The target is a barstar family protein from Nocardia: MDQNQGLHLDVVASTLQDFSAVEIQRENSGYRAVHVRGQHIATTAELFTEFAAAFQFPWYFGQNWAAFDECMRDLDEWLPPGTQGYALAVWNADTVLVKDKSALEAFVDSLNFIHQELAEPSGLVSTGTGTGVASPTPRGFQVVLHCEPGAHDRLLSRWTHAGARLNPPAAAHL

The starting minibinder: SEISVEPIIERLREILPPERAERLAKQLRLIDKRLERNGRDSPEAYRIFRANLDELARTNGLPSIDEMI

Structure prediction before any mutation:
């Protein structure tokens, strides 16, 4: 497996009030920003419920990782024309899956998979009533992890241990 | 990996209504695609693959994966 492939996650240690500027910056860059509240995601079941509400998953969502991947992969069907993709903001990401710690690895793996699937869409789409077809538009998938300043080391430790590839610390990144 | 999702899909088509079976088949193929992207010879990727199969069976009230293969 090529270790330079896959999703790189940004980390921002700030108050949530200050973090709103990050979400605005992503929208100004052409992404649809969607947030999930990490304090409401202590278990895998809570993660599925929070994402289903934030991304408006279909009623038949099966509450498992495969169903999660299917719903997240299909998100590109709902994006307005001209939108580059999604920017997922995970608020208080240090609290994510603290009651189901082994699931963080599965979540990170799913985020990587979704990033790849949106970047390399399958199939062809019809552009009208004629015989012409066009390939689906590749879409970006960005992930930004938020935490309060005092939780920064815990966030870095937990998420890197789970296999996440994090961008350099904020002071060096910009 | 020795586990193939296609025999599982065929079993689901035998025991479930067609719309449910095909929705689950799509999800099983995504589980397999995720393993392929992560490397079939990776122990970490295989552990996740197996866990996702087991979870799909459990959350849908199906026989265990071992019973279906």
């Amino acid at each position: 497996m090529d270790q330079n492939q896959g999703l790189h996650l940004d980390v921002v240690a700030s108050t949530l009030q200050d973090f709103s500027a990050v979400e605005i910056q992503r929208e100004n860059s052409g992404y649809r920003a969607v947030h999930v509240r990490g304090q409401h995601i202590a278990t895998t079941a809570e993660l599925f419920t929070e994402f289903a509400a934030a991304f408006q998953f279909p009623w038949y969502f099966g509450q498992n990782w495969a169903a999660f991947d299917e719903c997240m992969r299909d998100l590109d069907e709902w994006l307005p024309p001209g939108t580059q993709g999604y920017a997922l903001a995970v608020w208080n990401a240090d609290t994510v899956l603290v009651k189901d710690k082994s699931a963080l690895e599965a979540f990170v793996d799913s985020l990587n998979f979704i990033h790849q699937e949106l970047a390399e869409p399958s199939g062809l789409v019809s552009t009208g009533t004629g015989t012409g077809v066009a390939s689906p538009t590749p879409r970006g998938f960005q992930v930004v992890l938020h935490c309060e300043p005092g939780a920064h080391d815990r966030l870095l430790s937990r998420w890197t241990h789970a296999g996440a590839r994090l961008n350099p610390p904020a002071a060096a990144h910009l | 990996s020795e586990i193939s999702v296609e025999p599982i899909i065929e079993r689901l088509r035998e025991i479930l209504p067609p719309e449910r079976a095909e929705r689950l088949a799509k999800q099983l193929r995504l589980i397999d695609k995720r393993l392929e992207r992560n490397g079939r010879d990776s122990p970490e990727a295989y552990r996740i693959f197996r866990a996702n199969l087991d979870e799909l069976a459990r959350t849908n009230g199906l026989p265990s994966i071992d019973e279906m293969i």

All structures and outcomes here are computed predictions, and none has been tested at the bench.

Swapped into the starting design, K33G and E44D are predicted to impair binding severely. The binder's K33, in helix 2, lies against target F113 and pairs with E117, while its E44, in helix 3, sits near the like-charged target E105. The mutant has no reliable binding mode. Glycine removes a side chain and tends to loosen helices, so it is the likelier culprit, but neither swap is isolated.

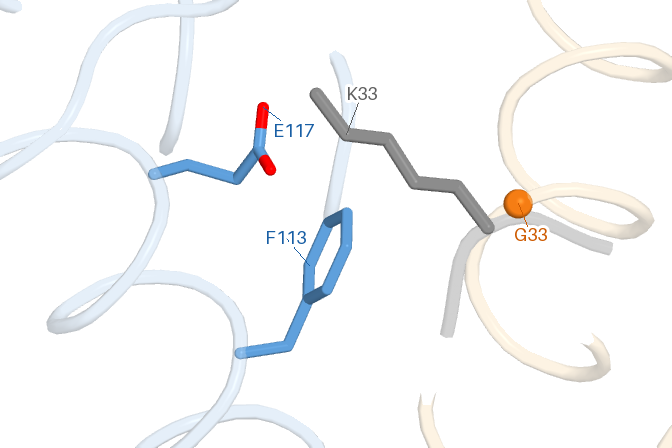
K33G beside target F113 and E117, with the old side chain gray, the new residue orange and target residues blue. Only one of the repeated predictions is pictured each time, with dashes for its possible hydrogen bonds; the discussion ignores those that don't recur across predictions.

Of the starting design and a Q27Y/R34F/R37Y mutant, the better predicted binder is the starting design, by far. Along helix 2, Q27 hydrogen-bonds to target E70, R34 forms salt bridges with target D69 and D109, and R37 does so with target E117 and E120. The mutant cannot be placed with confidence, perhaps because aromatic rings leave too many of these acids without partners.

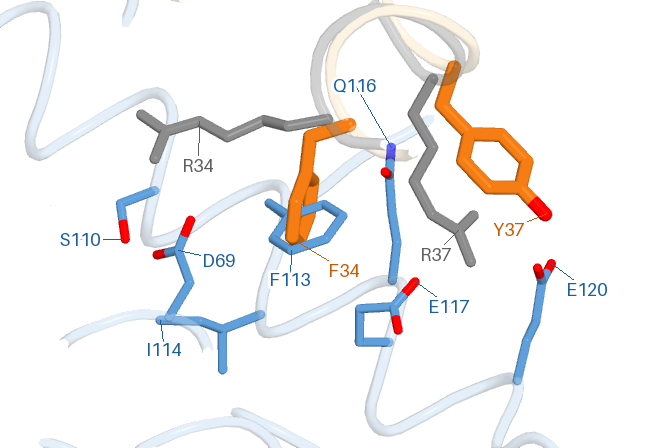
R34F and R37Y laid onto the earlier pose, near target D69, F113, E117 and E120.

Once K33Q and E55D are in the sequence, expected affinity is much lower. Q33 trades the salt bridge and F113 packing for hydrogen bonds to target E117 and S122 and contact with L124. In helix 3, E55 rests on target N64 and W65 and hydrogen-bonds to the W65 backbone, whereas the shorter D55 hardly reaches either. Binder T59 also stops packing against target N64. Either swap could be responsible.

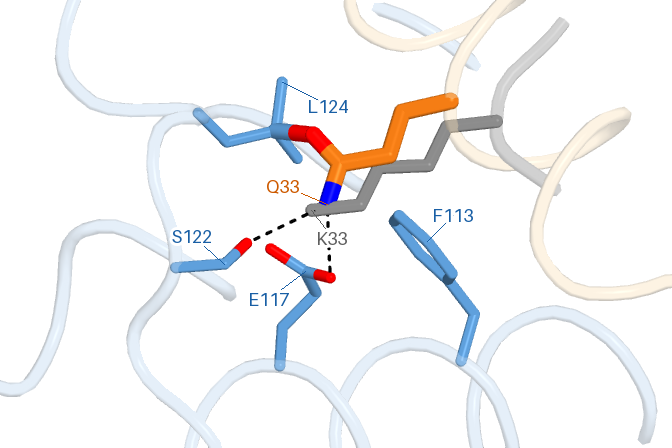
K33Q with target F113, E117, S122 and L124.

Together, E2R, S4D, I48R and N60D seem to help predicted binding, and this mutant becomes the best design so far. In helix 3, I48 leans on target D109, while R48 forms a salt bridge with target E105. A cation plausibly suits this acidic patch better than a hydrocarbon does. Binder loop positions 2 and 4 make no lasting contact and position 60 only grazes target N64, though they may still contribute. Meanwhile, binder K26 loses its salt bridge to target D74.

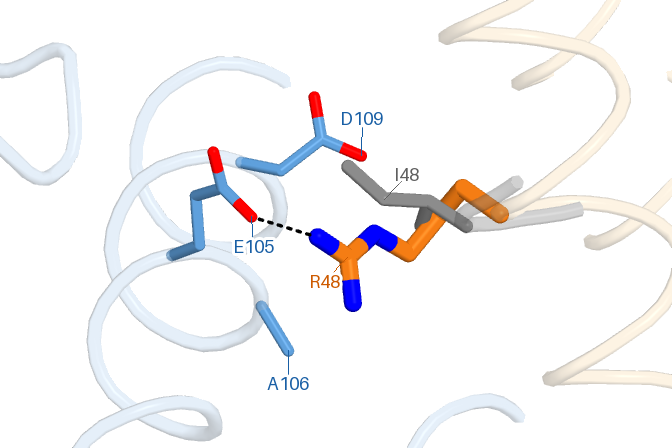
I48R with target E105, A106 and D109.

Following L30N, R34H, R37N and E44H, the binder is predicted to bind far more weakly than the best design so far. L30 normally nestles against target E70, R73 and F113, and the mutant yields no trustworthy complex. Making that leucine polar while removing the salt-bridging arginines probably strips helix 2 of much of its grip.

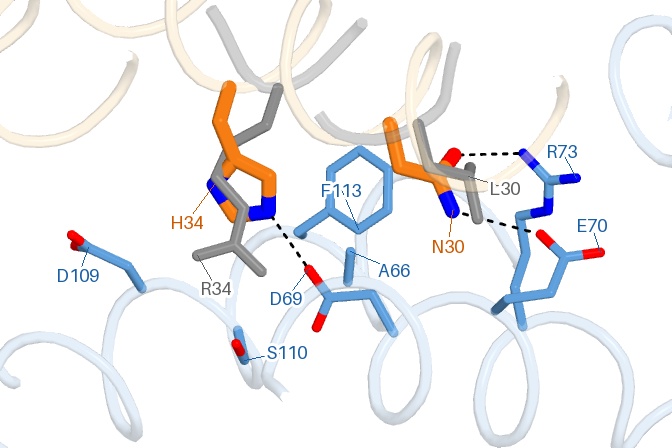
R34H and L30N with target D69, E70, R73, D109 and F113.

Put into the best design so far, N38Y and N52Y sharply impair modelled binding. Binder N38 hydrogen-bonds to target D109, and binder N52 just brushes target W65. Tyrosine may be too bulky at one or both sites, but there is no dependable pose to check that against.

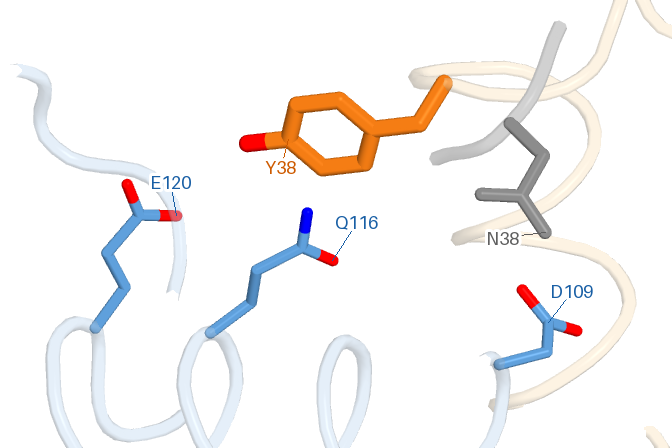
N38Y laid onto the earlier pose, near target D109, Q116 and E120.

Between the best design so far and an R2E/L35F/R37F mutant, the prediction favors the mutant, so its swaps carry forward. F37 gives up arginine's salt bridges to target E117 and E120, keeps the packing against F113 and Q116, and adds N112. This suggests that a ring serves better than a charge here. Binder R34 also gains a hydrogen bond to target S110. The restored E2 and the new F35 make no consistent target contact, although indirect effects are possible.

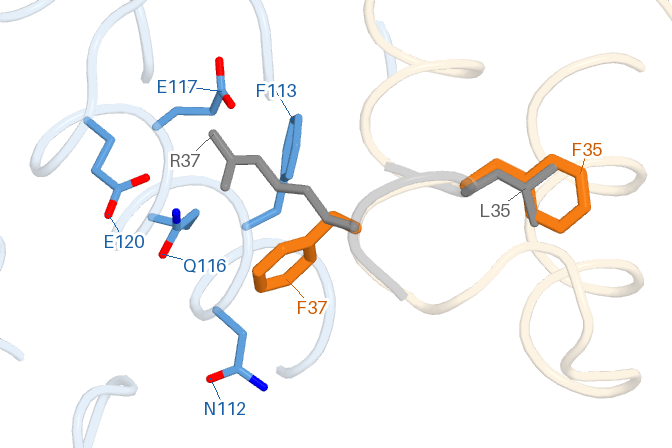
R37F and L35F with target N112, F113, Q116, E117 and E120.

With K26I and R34N in the sequence, computed affinity drops steeply. K26 only skims the target at this stage, but R34 bridges target D69 and D109. The mutant docks differently, with N34 against target A53 and I26 making no stable contact. My reading is that R34 helps hold the binder on its site.

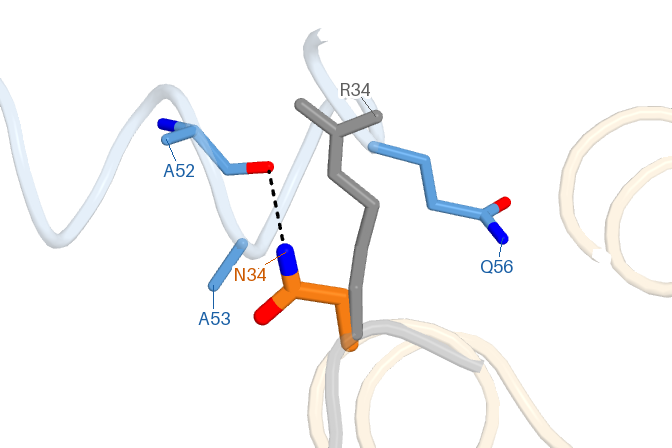
R34N with the old binder laid onto the new pose, near target A52, A53 and Q56.

The pair F35L and N52D appears to help modelled binding, and both swaps are kept. Position 35 returns to leucine, still without a regular target contact. D52 settles against target W65, which N52 only brushed. Binder R48 gains packing and a backbone hydrogen bond at target A106, and binder L30 reaches target D69, although binder R34 lets go of target S110. Helix 3 may simply sit more snugly.

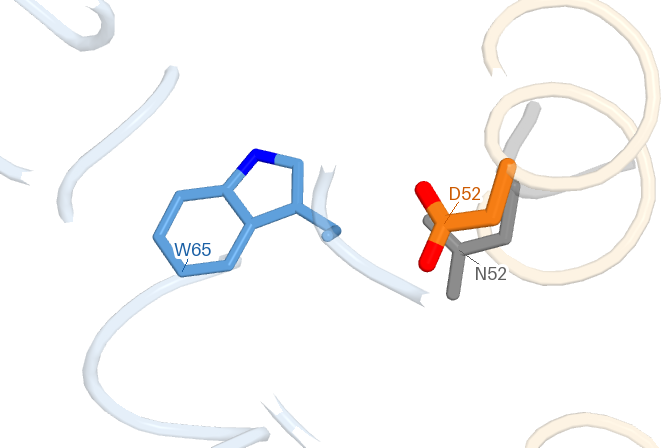
N52D beside target W65.

After Q27Y, L30E, N38K and R48V, the binder is expected to bind much more weakly, and no convincing pose emerges. In the best design so far, R48 forms a salt bridge with target D109 and hydrogen-bonds to S110 and the A106 backbone, which a valine side chain cannot do. E30 would put an acid beside target D69 and E70, and the hydrogen bonds from binder Q27 and N38 are also at risk.

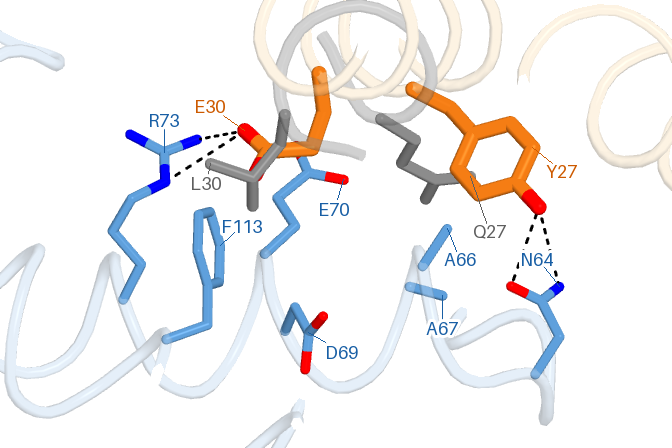
L30E and Q27Y with target A66, A67, D69, E70, R73 and F113.

Introducing R23I, K26I, L30R and E55F badly impairs predicted binding, leaving the binder's placement uncertain. Beforehand, R23 lies on target Y60, and K26 again pairs with target E70 and D74. Isoleucine cannot form those salt bridges, R30 would bring positive charge near target R73, and the F55 ring cannot hydrogen-bond to the target's W65 backbone. Any of these could matter.

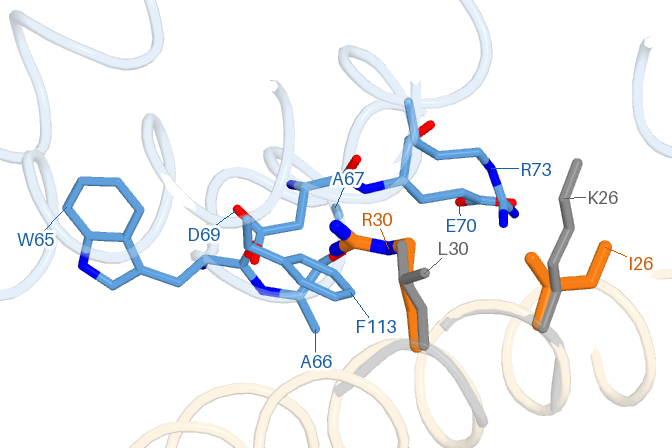
L30R and K26I laid onto the earlier pose, near target D69, E70, R73 and F113.

Set against a Q27Y/F37Q mutant, the best design so far is much the stronger predicted binder. Y27 still covers target A66, A67 and E70 but lacks glutamine's hydrogen bond to E70, and neighboring binder K26 loses its salt bridges. Q37 keeps target F113 and hydrogen-bonds to E117, yet gives up N112 and Q116. The new bond apparently does not cover these losses.

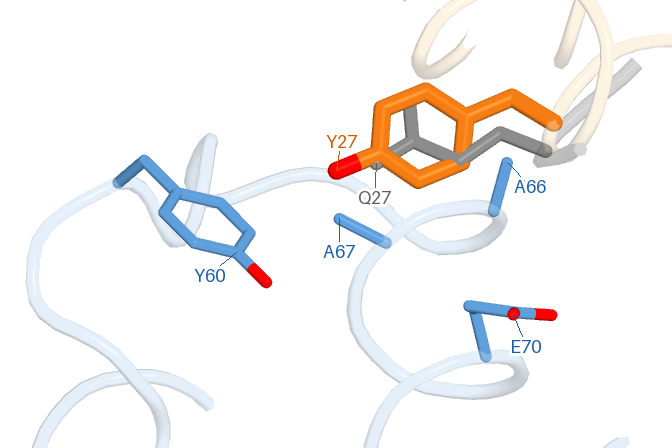
Q27Y with target Y60, A66, A67 and E70.

Once R23A, R34Q, R48H and D52P are in, expected affinity is far lower. No credible complex is modelled, so the explanation is inferred. The swaps remove the arginines that pair with target D109, trim the side chain resting on target Y60, and put a helix-breaking proline where helix 3 meets target W65.

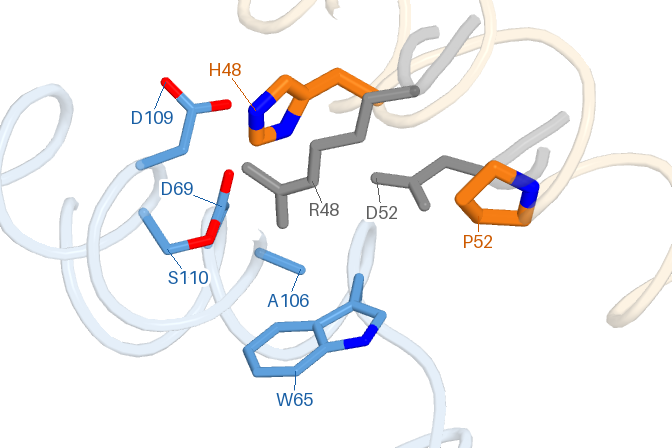
R48H and D52P laid onto the earlier pose, near target W65, D69, A106, D109 and S110.

R23M with R48N seems to hurt predicted binding a great deal. M23 still lies against target Y60, but N48 scarcely reaches target D109 and loses arginine's bonds to A106 and S110. Binder R34 and N38 also lose their polar links to target D109, and binder D52 comes away from target W65. That points to R48 supporting a wider network, though the swap is not tested alone.

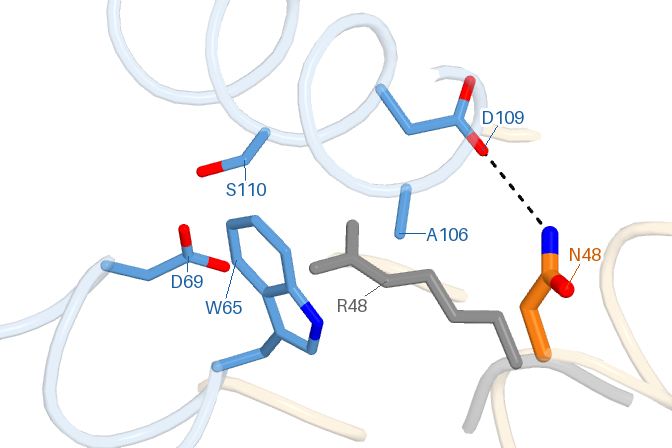
R48N with target W65, D69, A106, D109 and S110.

Following K26Y, Q27L and F37L, modelled binding is much weaker. Y26 hydrogen-bonds to target R73 but cannot replace lysine's salt bridges to E70 and D74. L27 loses the hydrogen bond to target E70 and the contact with A67, while L37 reaches only target F113. Leaving E70 without these polar partners and shrinking the packing at binder position 37 may both contribute.

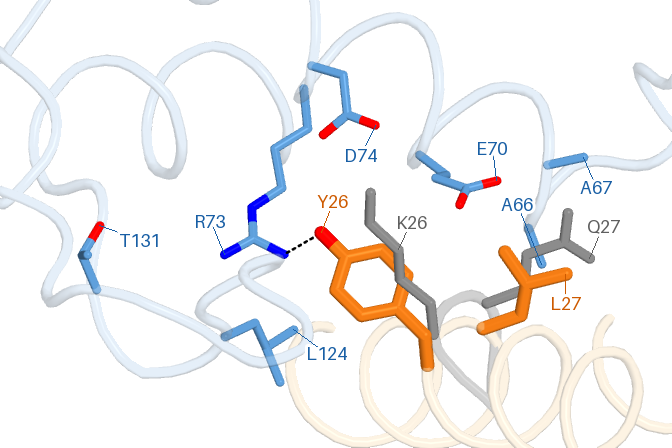
K26Y and Q27L with target A66, A67, E70, R73 and D74.

The best design overall carries S4D, R37F, I48R, N52D and N60D, and is predicted to bind far better than the start: SEIDVEPIIERLREILPPERAERLAKQLRLIDKRLEFNGRDSPEAYRRFRADLDELARTDGLPSIDEMI

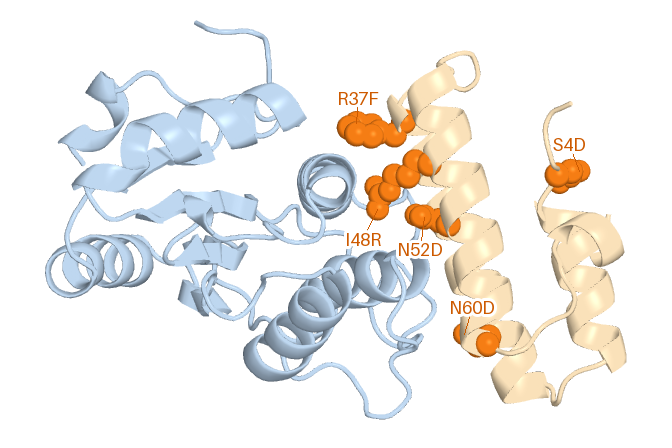
The final complex, with the target pale blue, the binder pale orange and side chains that differ from the start as orange spheres.

The predictions favor a binder that meets this target's acids with cations and hydrogen bonds while packing around its F113. On binder helix 2, that means K26 and Q27 for target E70, K33 for target E117, R34 for target D69 and D109, and N38 for target D109. Packing comes from a leucine at 30 and an aromatic ring at 37 against target F113, with binder I31 on target A66 and binder R23 on target Y60. On helix 3, they favor a long arginine at 48 reaching target A106, D109 and S110, a compact D52 against target W65, and hydrogen-bonding E55 and T59 at the target's W65 backbone and N64.

The predictions disfavor mutants that replace binder R34 or R48, make position 30 polar or charged, lose Q27's hydrogen bond, shorten E55, or put glycine or proline in the contact helices. Every mutant combines several swaps, so each of these preferences is an inference.